Editing an antibody against a bacterial monooxygenase

The target was the antibiotic biosynthesis monooxygenase of a Myxococcales bacterium: MSTTNHHVQVIARLQVQPDKVEPMLDLMTRLSESSKAAPGNVRFDVLQCDGDPTAFVTHETWANAAAADAHMGSGYVGQALAALGTMLAAEPAIVRYTQIA

The starting antibody Fv, numbered sequentially along each chain, was: VH: QVQLQQSGAELVRPGTSVKISCKASGYTDDYSLIGWVKQRPGHGLEWIGDIDLDNGDTNYNEKFKGKATLTADTSSSTAYMQLSSLTSEDSAVYFCATEGFLSSYWGQGTTLTVSS VL: DIQMTQSSSSFSVSLGDRTTITCKASEDILLFLAWFQQKPGNAPRLLISGFNSLATGVPSRFSGSGSGKDYTLSITSLQTEDVATYYCQQQRNYPLTFGGGTKLEIK

Predicted complex (target, then binder):
């Protein structure tokens, strides 16, 4: 990790049970608010699939890996993940990327 | 960092009720969910339920509905568990704990002895 | 309710050895598994969340693996302070449920 501004991109793919769409909207709104206030957050967008209301994606940009790690280790993410476990229909996928274009 | 301090040991008679407290101190905004766990010798760990310190919302293990009542005082960051109609099967150590990812802070435990 | 089974209730290991503890869920828990360590007289301590994520302050000789219904806690280079009972917990659905525990002893 460098002290130069090396942004980390994170995409989370989440799919909830059909009866959990409304709680998921609430959860993602709260998570977005906390995440945007976190040190080093550049972007925290939550998207719902047009053709499938149960499918969600986050697109996150963090100033560096340390900021992304601190976010993942935070209590507010832990609370979000605890709530999410009862709501998910499929294994979550949270993957880091480097922007190339 | 969060610290959870539980009320002291209780020795009570069958048929009575007891209220165990769990006071959270430190950084609690991110750890609003407090879970309760029962541990008896030979029975391992049983999850009783949880409560959100911010809004008082509860989730119960069906096994403990009617036995345990979870409440919270958000102004003092304190969770409570009342156990009613006590029997010897309620004798156990009871823990409160934050329910979080990568960090879970536990109280020291409260020993309840129900003596006939 | 999701039942969690730890097939070994106890076993003996030598200092410095690698050991594994297994945990099986009665249904898919979508990687929502935690591991706890408990020493006599103490509260449980979180070791692993989300099946393989090491909790804050936990030594790197602990690791987790698994998927679906089957999960494993690994301890490399066993130390004397690792003598404890280890519990898995599924965190996918209410009620949250623990395995029966696995006690590690030193030979």
């Amino acid at each position: 990790m460098s002290t130069t501004n090396h942004h980390v991109q994170v995409i989370a793919r989440l799919q909830v049970q059909p009866d959990k769409v409304e709680p998921m909207l609430d959860l993602m709104t709260r998570l977005s608010e906390s995440s945007k206030a976190a040190p080093g957050n550049v972007r925290f967008d939550v998207l719902q699939c047009d053709g499938d209301p149960t499918a969600f994606v986050t697109h996150e940009t963090w100033a560096n890996a340390a900021a992304a790690d601190a976010h993942m280790g935070s209590g507010y993410v832990g609370q979000a993940l605890a709530a999410l476990g009862t709501m998910l229909a499929a294994e979550p996928a949270i993957v880091r990327y480097t922007q190339i274009a | 960092q969060v610290q959870l301090q539980q009320s002291g040991a209780e020795l009570v008679r069958p048929g009575t009720s007891v209220k165990i407290s769990c006071k959270a101190s430190g950084y609690t905004d991110d750890y609003s969910l407090i879970g309760w766990v029962k541990q008896r010798p030979g029975h391992g760990l049983e999850w009783i339920g949880d409560i959100d310190l911010d809004n008082g919302d509860t989730n119960y293990n069906e096994k403990f509905k009617g036995k345990a009542t979870l409440t919270a005082d958000t102004s003092s960051s304190t969770a409570y568990m009342q156990l009613s109609s006590l029997t010897s099967e309620d004798s156990a150590v009871y823990f409160c704990a934050t329910e979080g990812f990568l960090s879970s802070y536990w109280g020291q435990g409260t020993t309840l002895t129900v003596s006939s | 309710d999701i039942q969690m089974t730890q097939s070994s209730s106890s076993f003996s290991v030598s200092l410095g050895d690698r050991t594994t503890i297994t945990c099986k869920a009665s249904e898919d828990i979508l990687l929502f598994l935690a591991w706890f360590q408990q020493k006599p007289g103490n509260a449980p301590r979180l070791l692993i969340s989300g099946f393989n994520s090491l909790a804050t302050g936990v030594p790197s000789r602990f690791s987790g693996s698994g998927s679906g219904k089957d999960y494993t806690l690994s301890i490399t280079s066993l130390q004397t302070e690792d003598v404890a009972t280890y519990y898995c917990q599924q965190q996918r659905n209410y009620p949250l449920t623990f395995g029966g525990g696995t006690k590690l002893e030193i030979k």

Every structure and every verdict on binding came from prediction, not measurement.

The first trial made heavy-chain S32N+F101M+L102A. Ser32 had hydrogen-bonded to the target's Gln79, Phe101 had rested against its Leu81, and Leu102 had grazed its Met72 and Gly73. Predicted affinity was far lower, and the variant could not be placed reliably on the target. Shrinking two hydrophobic side chains while altering a hydrogen-bonding one may have removed too much support.

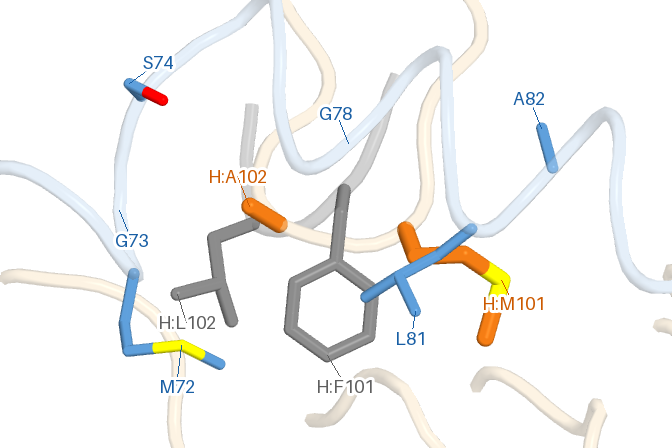
Heavy-chain F101M+L102A near the target's Met72, Gly73 and Leu81, with old side chains gray, new ones orange and target residues blue. Only one of the repeated predictions is pictured each time, with dashes for its possible hydrogen bonds; the text counts only contacts that most of the models share.

Heavy-chain F101L+L102K was then combined with light-chain R92M. The heavy-chain pair had touched the target as above, while Arg92 had lain against the target's Gly85 and hydrogen-bonded to the backbone of its Thr86 and Leu88. The variant ranked far worse, with no dependable pose. Methionine cannot reproduce arginine's side-chain hydrogen bonds, and lysine brought charge to a hydrophobic position; either could have mattered.

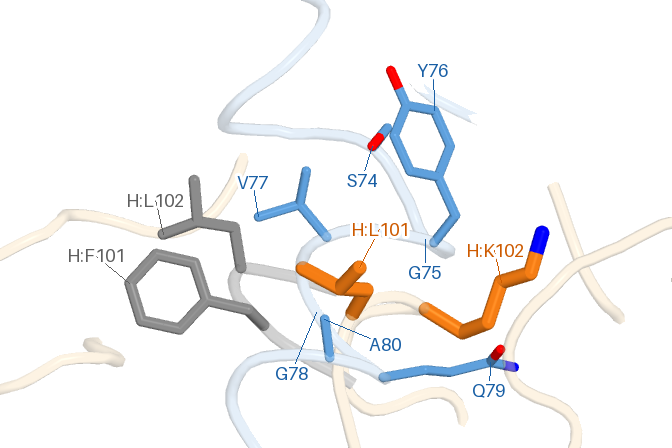
Heavy-chain F101L+L102K, overlaid on the earlier pose, near the target's Ser74 to Ala80.

The third trial joined heavy-chain G100H+S103T to light-chain L31R. Gly100 had brushed the target's Gly78, Ser103 had made no lasting contact, and Leu31 had leaned on the target's Glu91. Predicted affinity was lower and the pose uncertain. Arginine could in principle pair with glutamate, but histidine may have been too large for a glycine site near the target's helix.

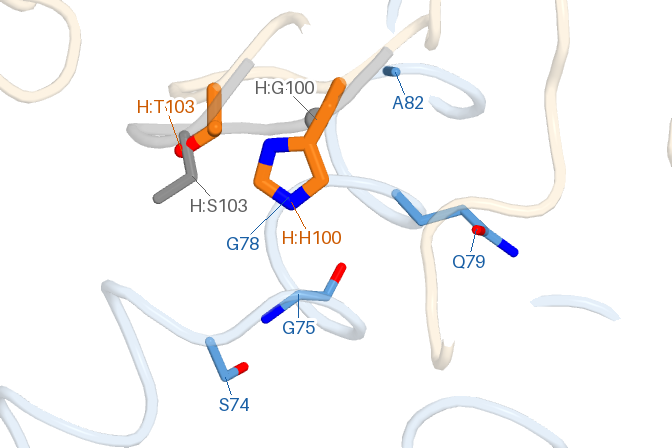
Heavy-chain G100H+S103T near the target's Gly75, Gly78 and Gln79.

Heavy-chain D30R came with light-chain L31P+R92K. Asp30 had touched the target's Tyr76, Leu31 its Glu91, and Arg92 the backbone around its Gly85. This design ranked far worse and had no trustworthy pose. A charge reversal, a loop-constraining proline and the loss of arginine's branched hydrogen-bonding group were all possible causes.

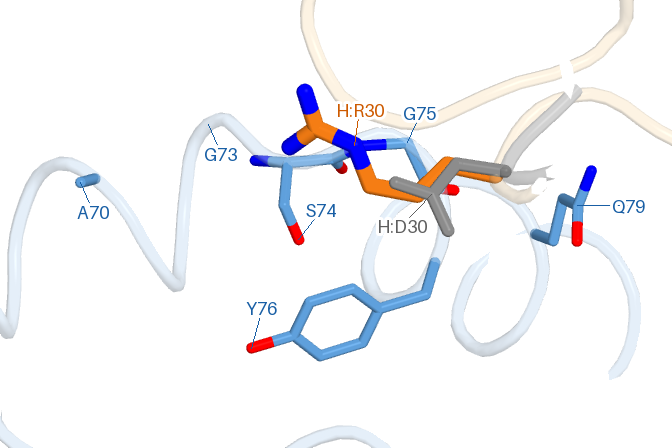
Heavy-chain D30R, overlaid on the earlier pose, near the target's Gly75 and Tyr76.

The fifth trial made heavy-chain L33G and light-chain Q91F+N93S. Leu33 had only skimmed the target's Gln79, and Asn93 its Gly85 and Thr86; Gln91 had no steady contact. Predicted affinity was far lower, and no clear pose emerged. Such faint contacts did not explain the loss, which may have arisen from altered loop shapes.

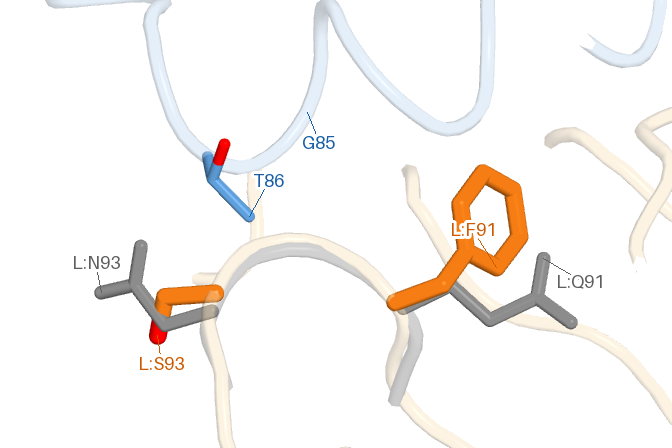
Light-chain Q91F+N93S, overlaid on the earlier pose, near the target's Gly85 and Thr86.

Next came light-chain L30F+Q91G+L96Y. Leu30 had lain on the target's Leu88, Ala90 and Glu91, whereas Gln91 and Leu96 had not consistently reached the target. The variant ranked far better and became the working design. Phe30 covered the same target loop and added Ala89, while Gly91 and Tyr96 lightly touched the target's Gly85 and Ala82, respectively. The pose shifted: heavy-chain Leu102 replaced Phe101 against the target's Leu81, and light-chain Phe51 settled on its Leu81 and Pro92. A broader ring and the room freed by glycine plausibly allowed a closer fit, although this trial did not separate the edits.

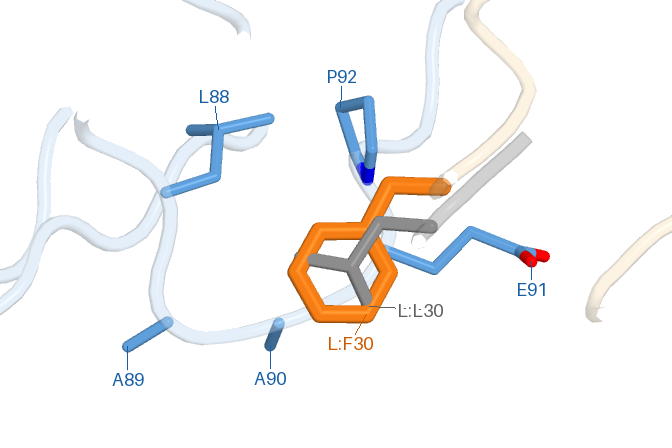
Light-chain L30F beside the target's Leu88 to Pro92.

Heavy-chain Y31T was tried with light-chain F30N+F32L. Tyr31 had pressed against the target's Gly75 and hydrogen-bonded to its backbone. Phe30 had covered the target's Leu88 to Glu91, and Phe32 its Leu81, Leu84, Gly85, Leu88 and Pro92. Predicted affinity was far lower, with the pose unresolved. Removing three aromatic rings probably left much of the target's nonpolar surface uncovered.

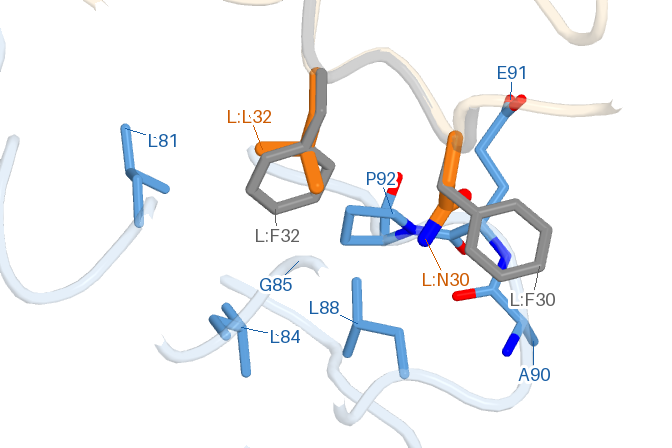
Light-chain F32L+F30N, overlaid on the earlier pose, near the target's Leu81, Leu84, Leu88 and Pro92.

Light-chain S49F changed a framework serine with no regular target contact. It ranked worse. Phe49 made no steady contact either, but light-chain Phe32 lost the target's Leu84, light-chain Phe51 lost its Leu81, and heavy-chain Leu102 moved from its Leu81 to Gly73. The added bulk seemed to act indirectly, unsettling useful hydrophobic packing.

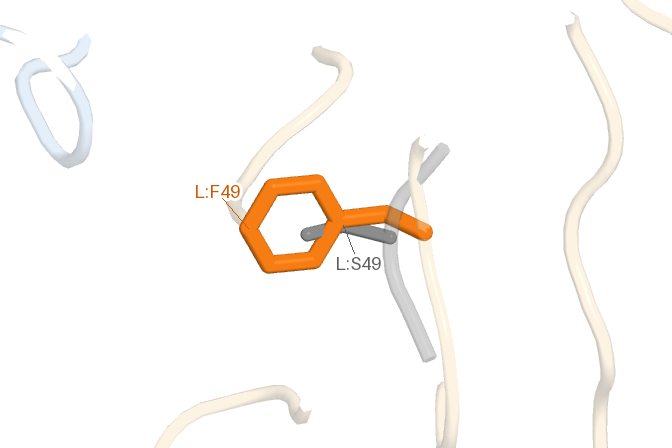
Light-chain S49F, with the earlier binder overlaid on the new pose and no target residue near enough to draw.

The ninth trial made light-chain D28T+F30H+N93H. Asp28 had sat near the target's like-charged Glu91, Phe30 on the loop carrying that glutamate, and Asn93 just within reach of the target's Thr86. The design ranked far worse and gave no reliable pose. Any relief of charge repulsion may have been outweighed by putting a smaller, more polar ring at position 30.

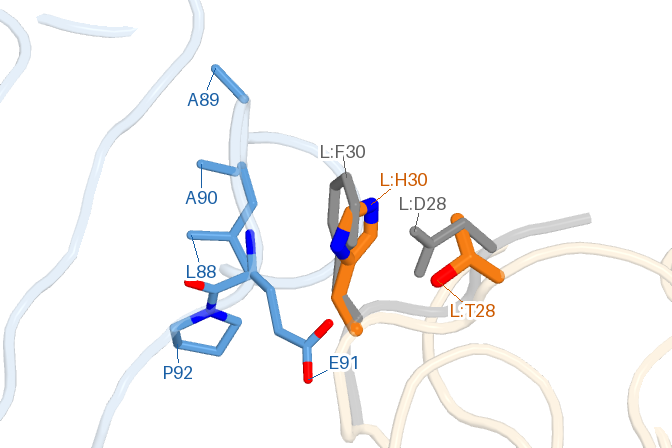
Light-chain F30H+D28T near the target's Leu88 to Pro92.

Heavy-chain D29P+Y31N accompanied light-chain F30R. Asp29 had hydrogen-bonded through its backbone to the target's Gln79, Tyr31 had engaged its Gly75, and Phe30 its Leu88 to Glu91. Predicted affinity was far lower, and the placement was doubtful. Proline lacks a backbone hydrogen to donate, and arginine, despite the nearby glutamate, was probably a poor substitute for a nonpolar ring.

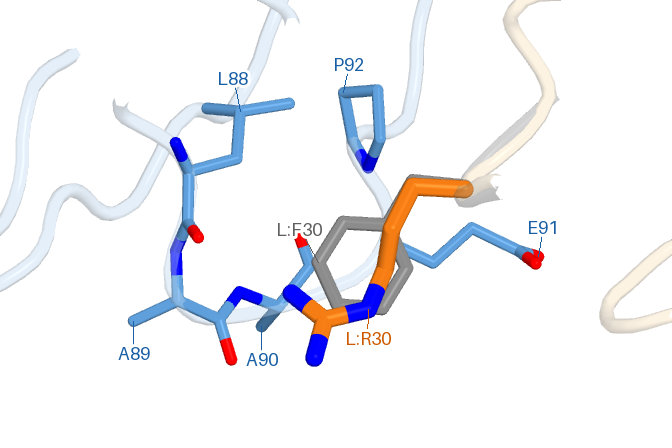
Light-chain F30R, overlaid on the earlier pose, near the target's Leu88 to Pro92.

The eleventh trial combined heavy-chain Y31F+L33K with light-chain L31K. Tyr31 had packed and hydrogen-bonded at the target's Gly75, Leu33 had no persistent contact, and Leu31 had rested on the target's Glu91. Predicted affinity was higher, and all three edits entered the working design. Phe31 gave up Gly75 and only grazed the target's Gln79, Lys33 made no steady contact, and Lys31 kept its packing on Glu91 while adding a salt bridge. That charge pair was a plausible source of the gain, but was not tested alone, and arginine there had not rescued the third trial.

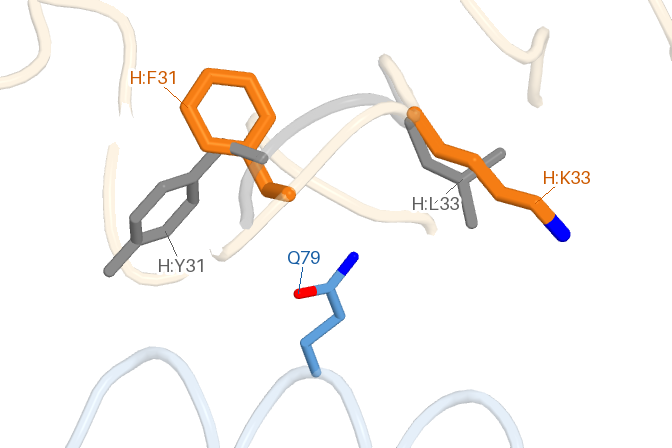
Heavy-chain Y31F+L33K near the target's Gln79, with the earlier binder overlaid on the new pose.

Light-chain F51M replaced a ring that had lain against the target's Leu81, Pro92 and Ile94. The variant ranked better and was carried forward as the working design. Met51 kept those partners and also reached the target's Met72, and light-chain Thr56 gained hydrogen bonds to the backbone of its Gly73. Flexible methionine probably followed this uneven hydrophobic surface more closely than a rigid ring. The gain came even though light-chain Lys31 lost its packing and salt bridge with the target's Glu91, and light-chain Phe30 let go of its Ala89.

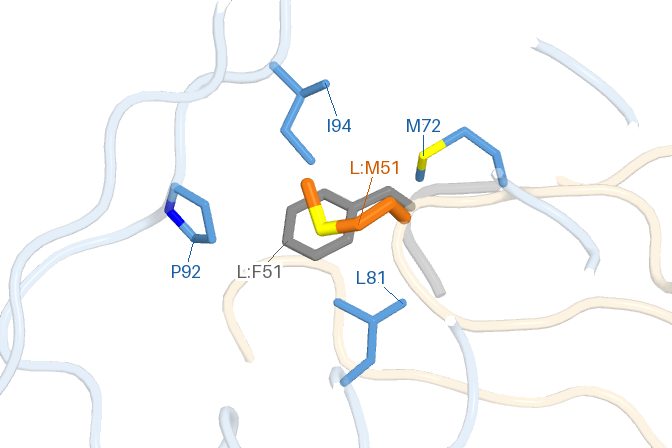
Light-chain F51M among the target's Met72, Leu81, Pro92 and Ile94.

Light-chain T56I altered the threonine bonded to the backbone of the target's Gly73. Predicted affinity was about the same, and Thr56 stayed. Isoleucine kept the backbone-to-backbone bond, lost the one from the hydroxyl, and nestled against the target's Ala70, Gly73 and Ser74. New packing apparently balanced the lost polar contact.

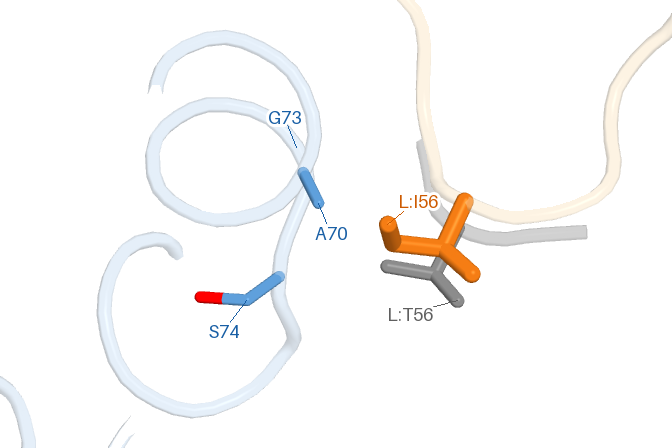
Light-chain T56I beside the target's Ala70, Gly73 and Ser74.

The fourteenth trial made light-chain F30K+T56S+G91N. Phe30 had covered the target's Leu88, Ala90 and Glu91, Thr56 had bonded to its Gly73, and Gly91 had brushed its Gly85 and Thr86. The result ranked far worse, without a credible pose. Serine preserved the hydroxyl, so charge at position 30 or added bulk at 91 seemed the likelier causes.

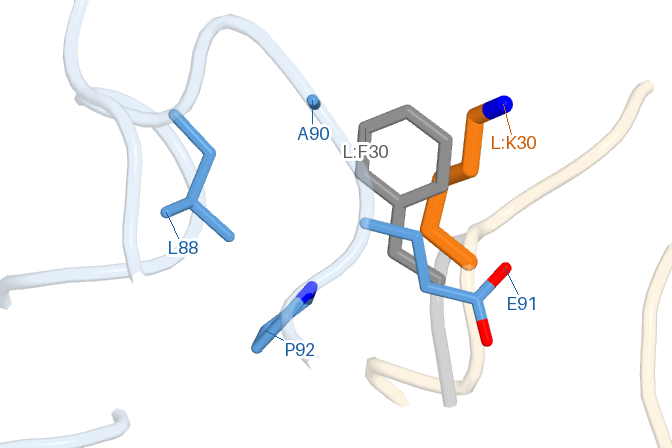
Light-chain F30K, overlaid on the earlier pose, near the target's Leu88, Ala90 and Glu91.

Light-chain G91Y put a large ring in place of the glycine skimming the target's Gly85 and Thr86. Predicted affinity was far lower. Tyr91 found no steady contact, and the pose shifted. Heavy-chain Leu102 left the target's Gly78 and Leu81, and heavy-chain Phe101 moved from its Ala82 back to Leu81. Light-chain Phe30 and Lys31 regained the target's Ala89 and Glu91, respectively, without making up the loss. This partial return to the starting arrangement suggested that glycine helped by leaving space.

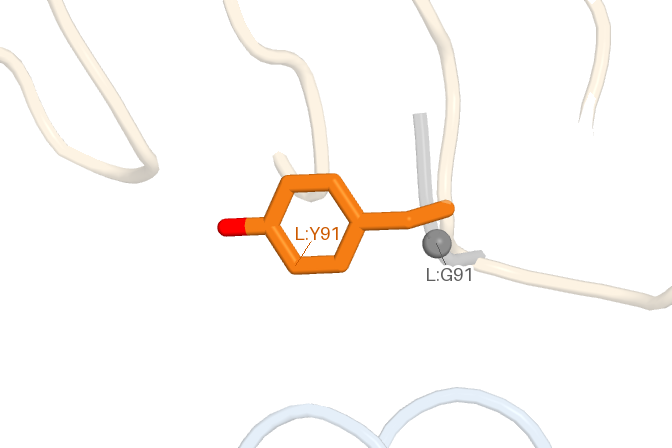
Light-chain G91Y, with no target residue near enough to draw.

Light-chain F30L restored the original leucine where phenylalanine had spanned the target's Leu88, Ala90 and Glu91. It ranked worse. Leu30 held Ala90 and Glu91 but lost Leu88, and the return of light-chain Lys31's salt bridge to Glu91 did not compensate. This single edit showed that phenylalanine itself contributed, probably through its reach to Leu88.

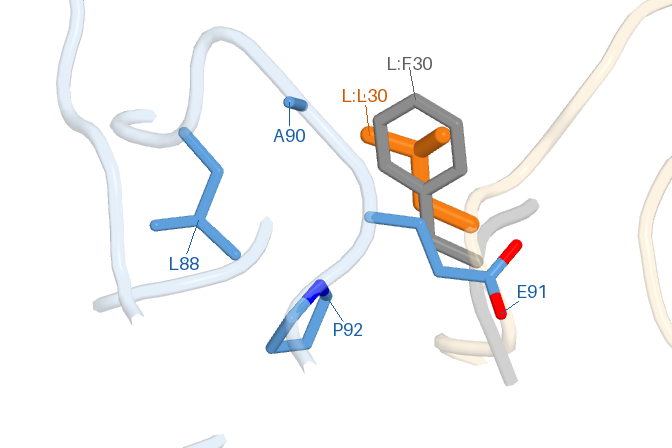
Light-chain F30L beside the target's Leu88, Ala90 and Glu91.

Heavy-chain L102T shortened a side chain that had rested on the target's Gly78 and Leu81. The ranking was essentially unchanged, and Leu102 was retained. Thr102 only grazed Gly78, and light-chain Met51 lost the target's Met72 and Leu81. Meanwhile, light-chain Phe30 regained the target's Ala89, and Lys31 its packing and salt bridge with Glu91. Gains on one side of the site seemed to offset losses on the other.

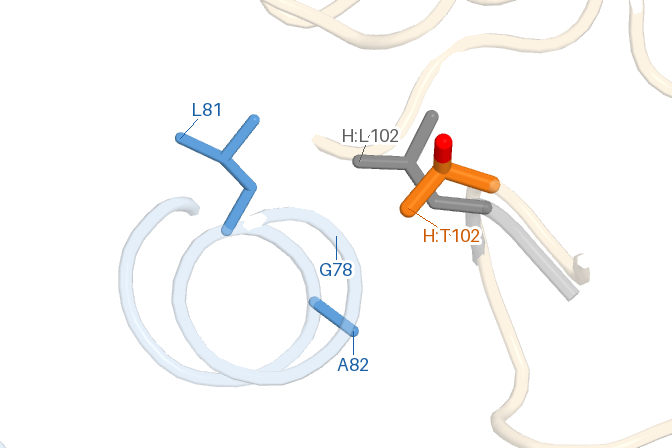
Heavy-chain L102T near the target's Gly78, Leu81 and Ala82.

The best design was that of the twelfth trial, carrying heavy-chain Y31F+L33K and light-chain L30F+L31K+F51M+Q91G+L96Y. It ranked far better than the start and had a confidently modelled interface.

Its sequence was: VH: QVQLQQSGAELVRPGTSVKISCKASGYTDDFSKIGWVKQRPGHGLEWIGDIDLDNGDTNYNEKFKGKATLTADTSSSTAYMQLSSLTSEDSAVYFCATEGFLSSYWGQGTTLTVSS VL: DIQMTQSSSSFSVSLGDRTTITCKASEDIFKFLAWFQQKPGNAPRLLISGMNSLATGVPSRFSGSGSGKDYTLSITSLQTEDVATYYCQQGRNYPYTFGGGTKLEIK

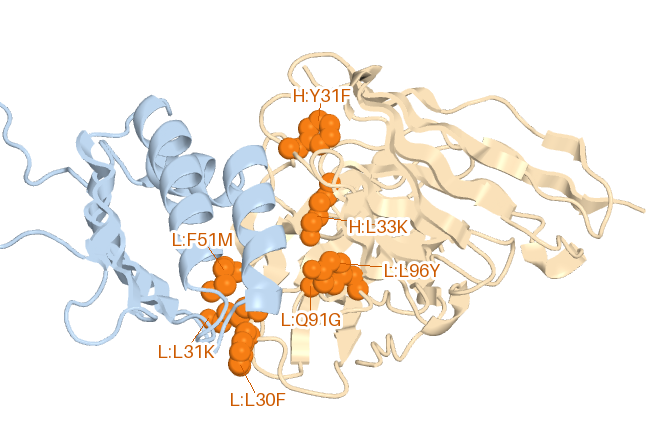
The final complex, with the target pale blue, the binder pale orange and the changed side chains as orange spheres.

The predictions favored hydrophobic coverage of the target's Leu81, Leu84, Leu88 and Pro92, mainly by the light chain. Single edits supported phenylalanine at light-chain 30, flexible methionine at 51 reaching the target's Met72 and Ile94, and glycine rather than a ring at 91. Light-chain Phe32 lay at the center of the patch, and light-chain Arg92 bonded to the backbone of the target's Gly85, though neither was changed alone. Light-chain Tyr94 and Tyr96 covered the target's Thr86, while heavy-chain Glu99, Phe101 and Leu102 lined its helix from Gly78 to Ala82.

The predictions accepted threonine or isoleucine at light-chain 56 and leucine or threonine at heavy-chain 102, and did not require a salt bridge to the target's Glu91. They disfavored bulky rings at light-chain 49 and 91, even without direct target contact. Every variant with a polar or charged residue at light-chain 30 also ranked far worse, though always alongside other edits.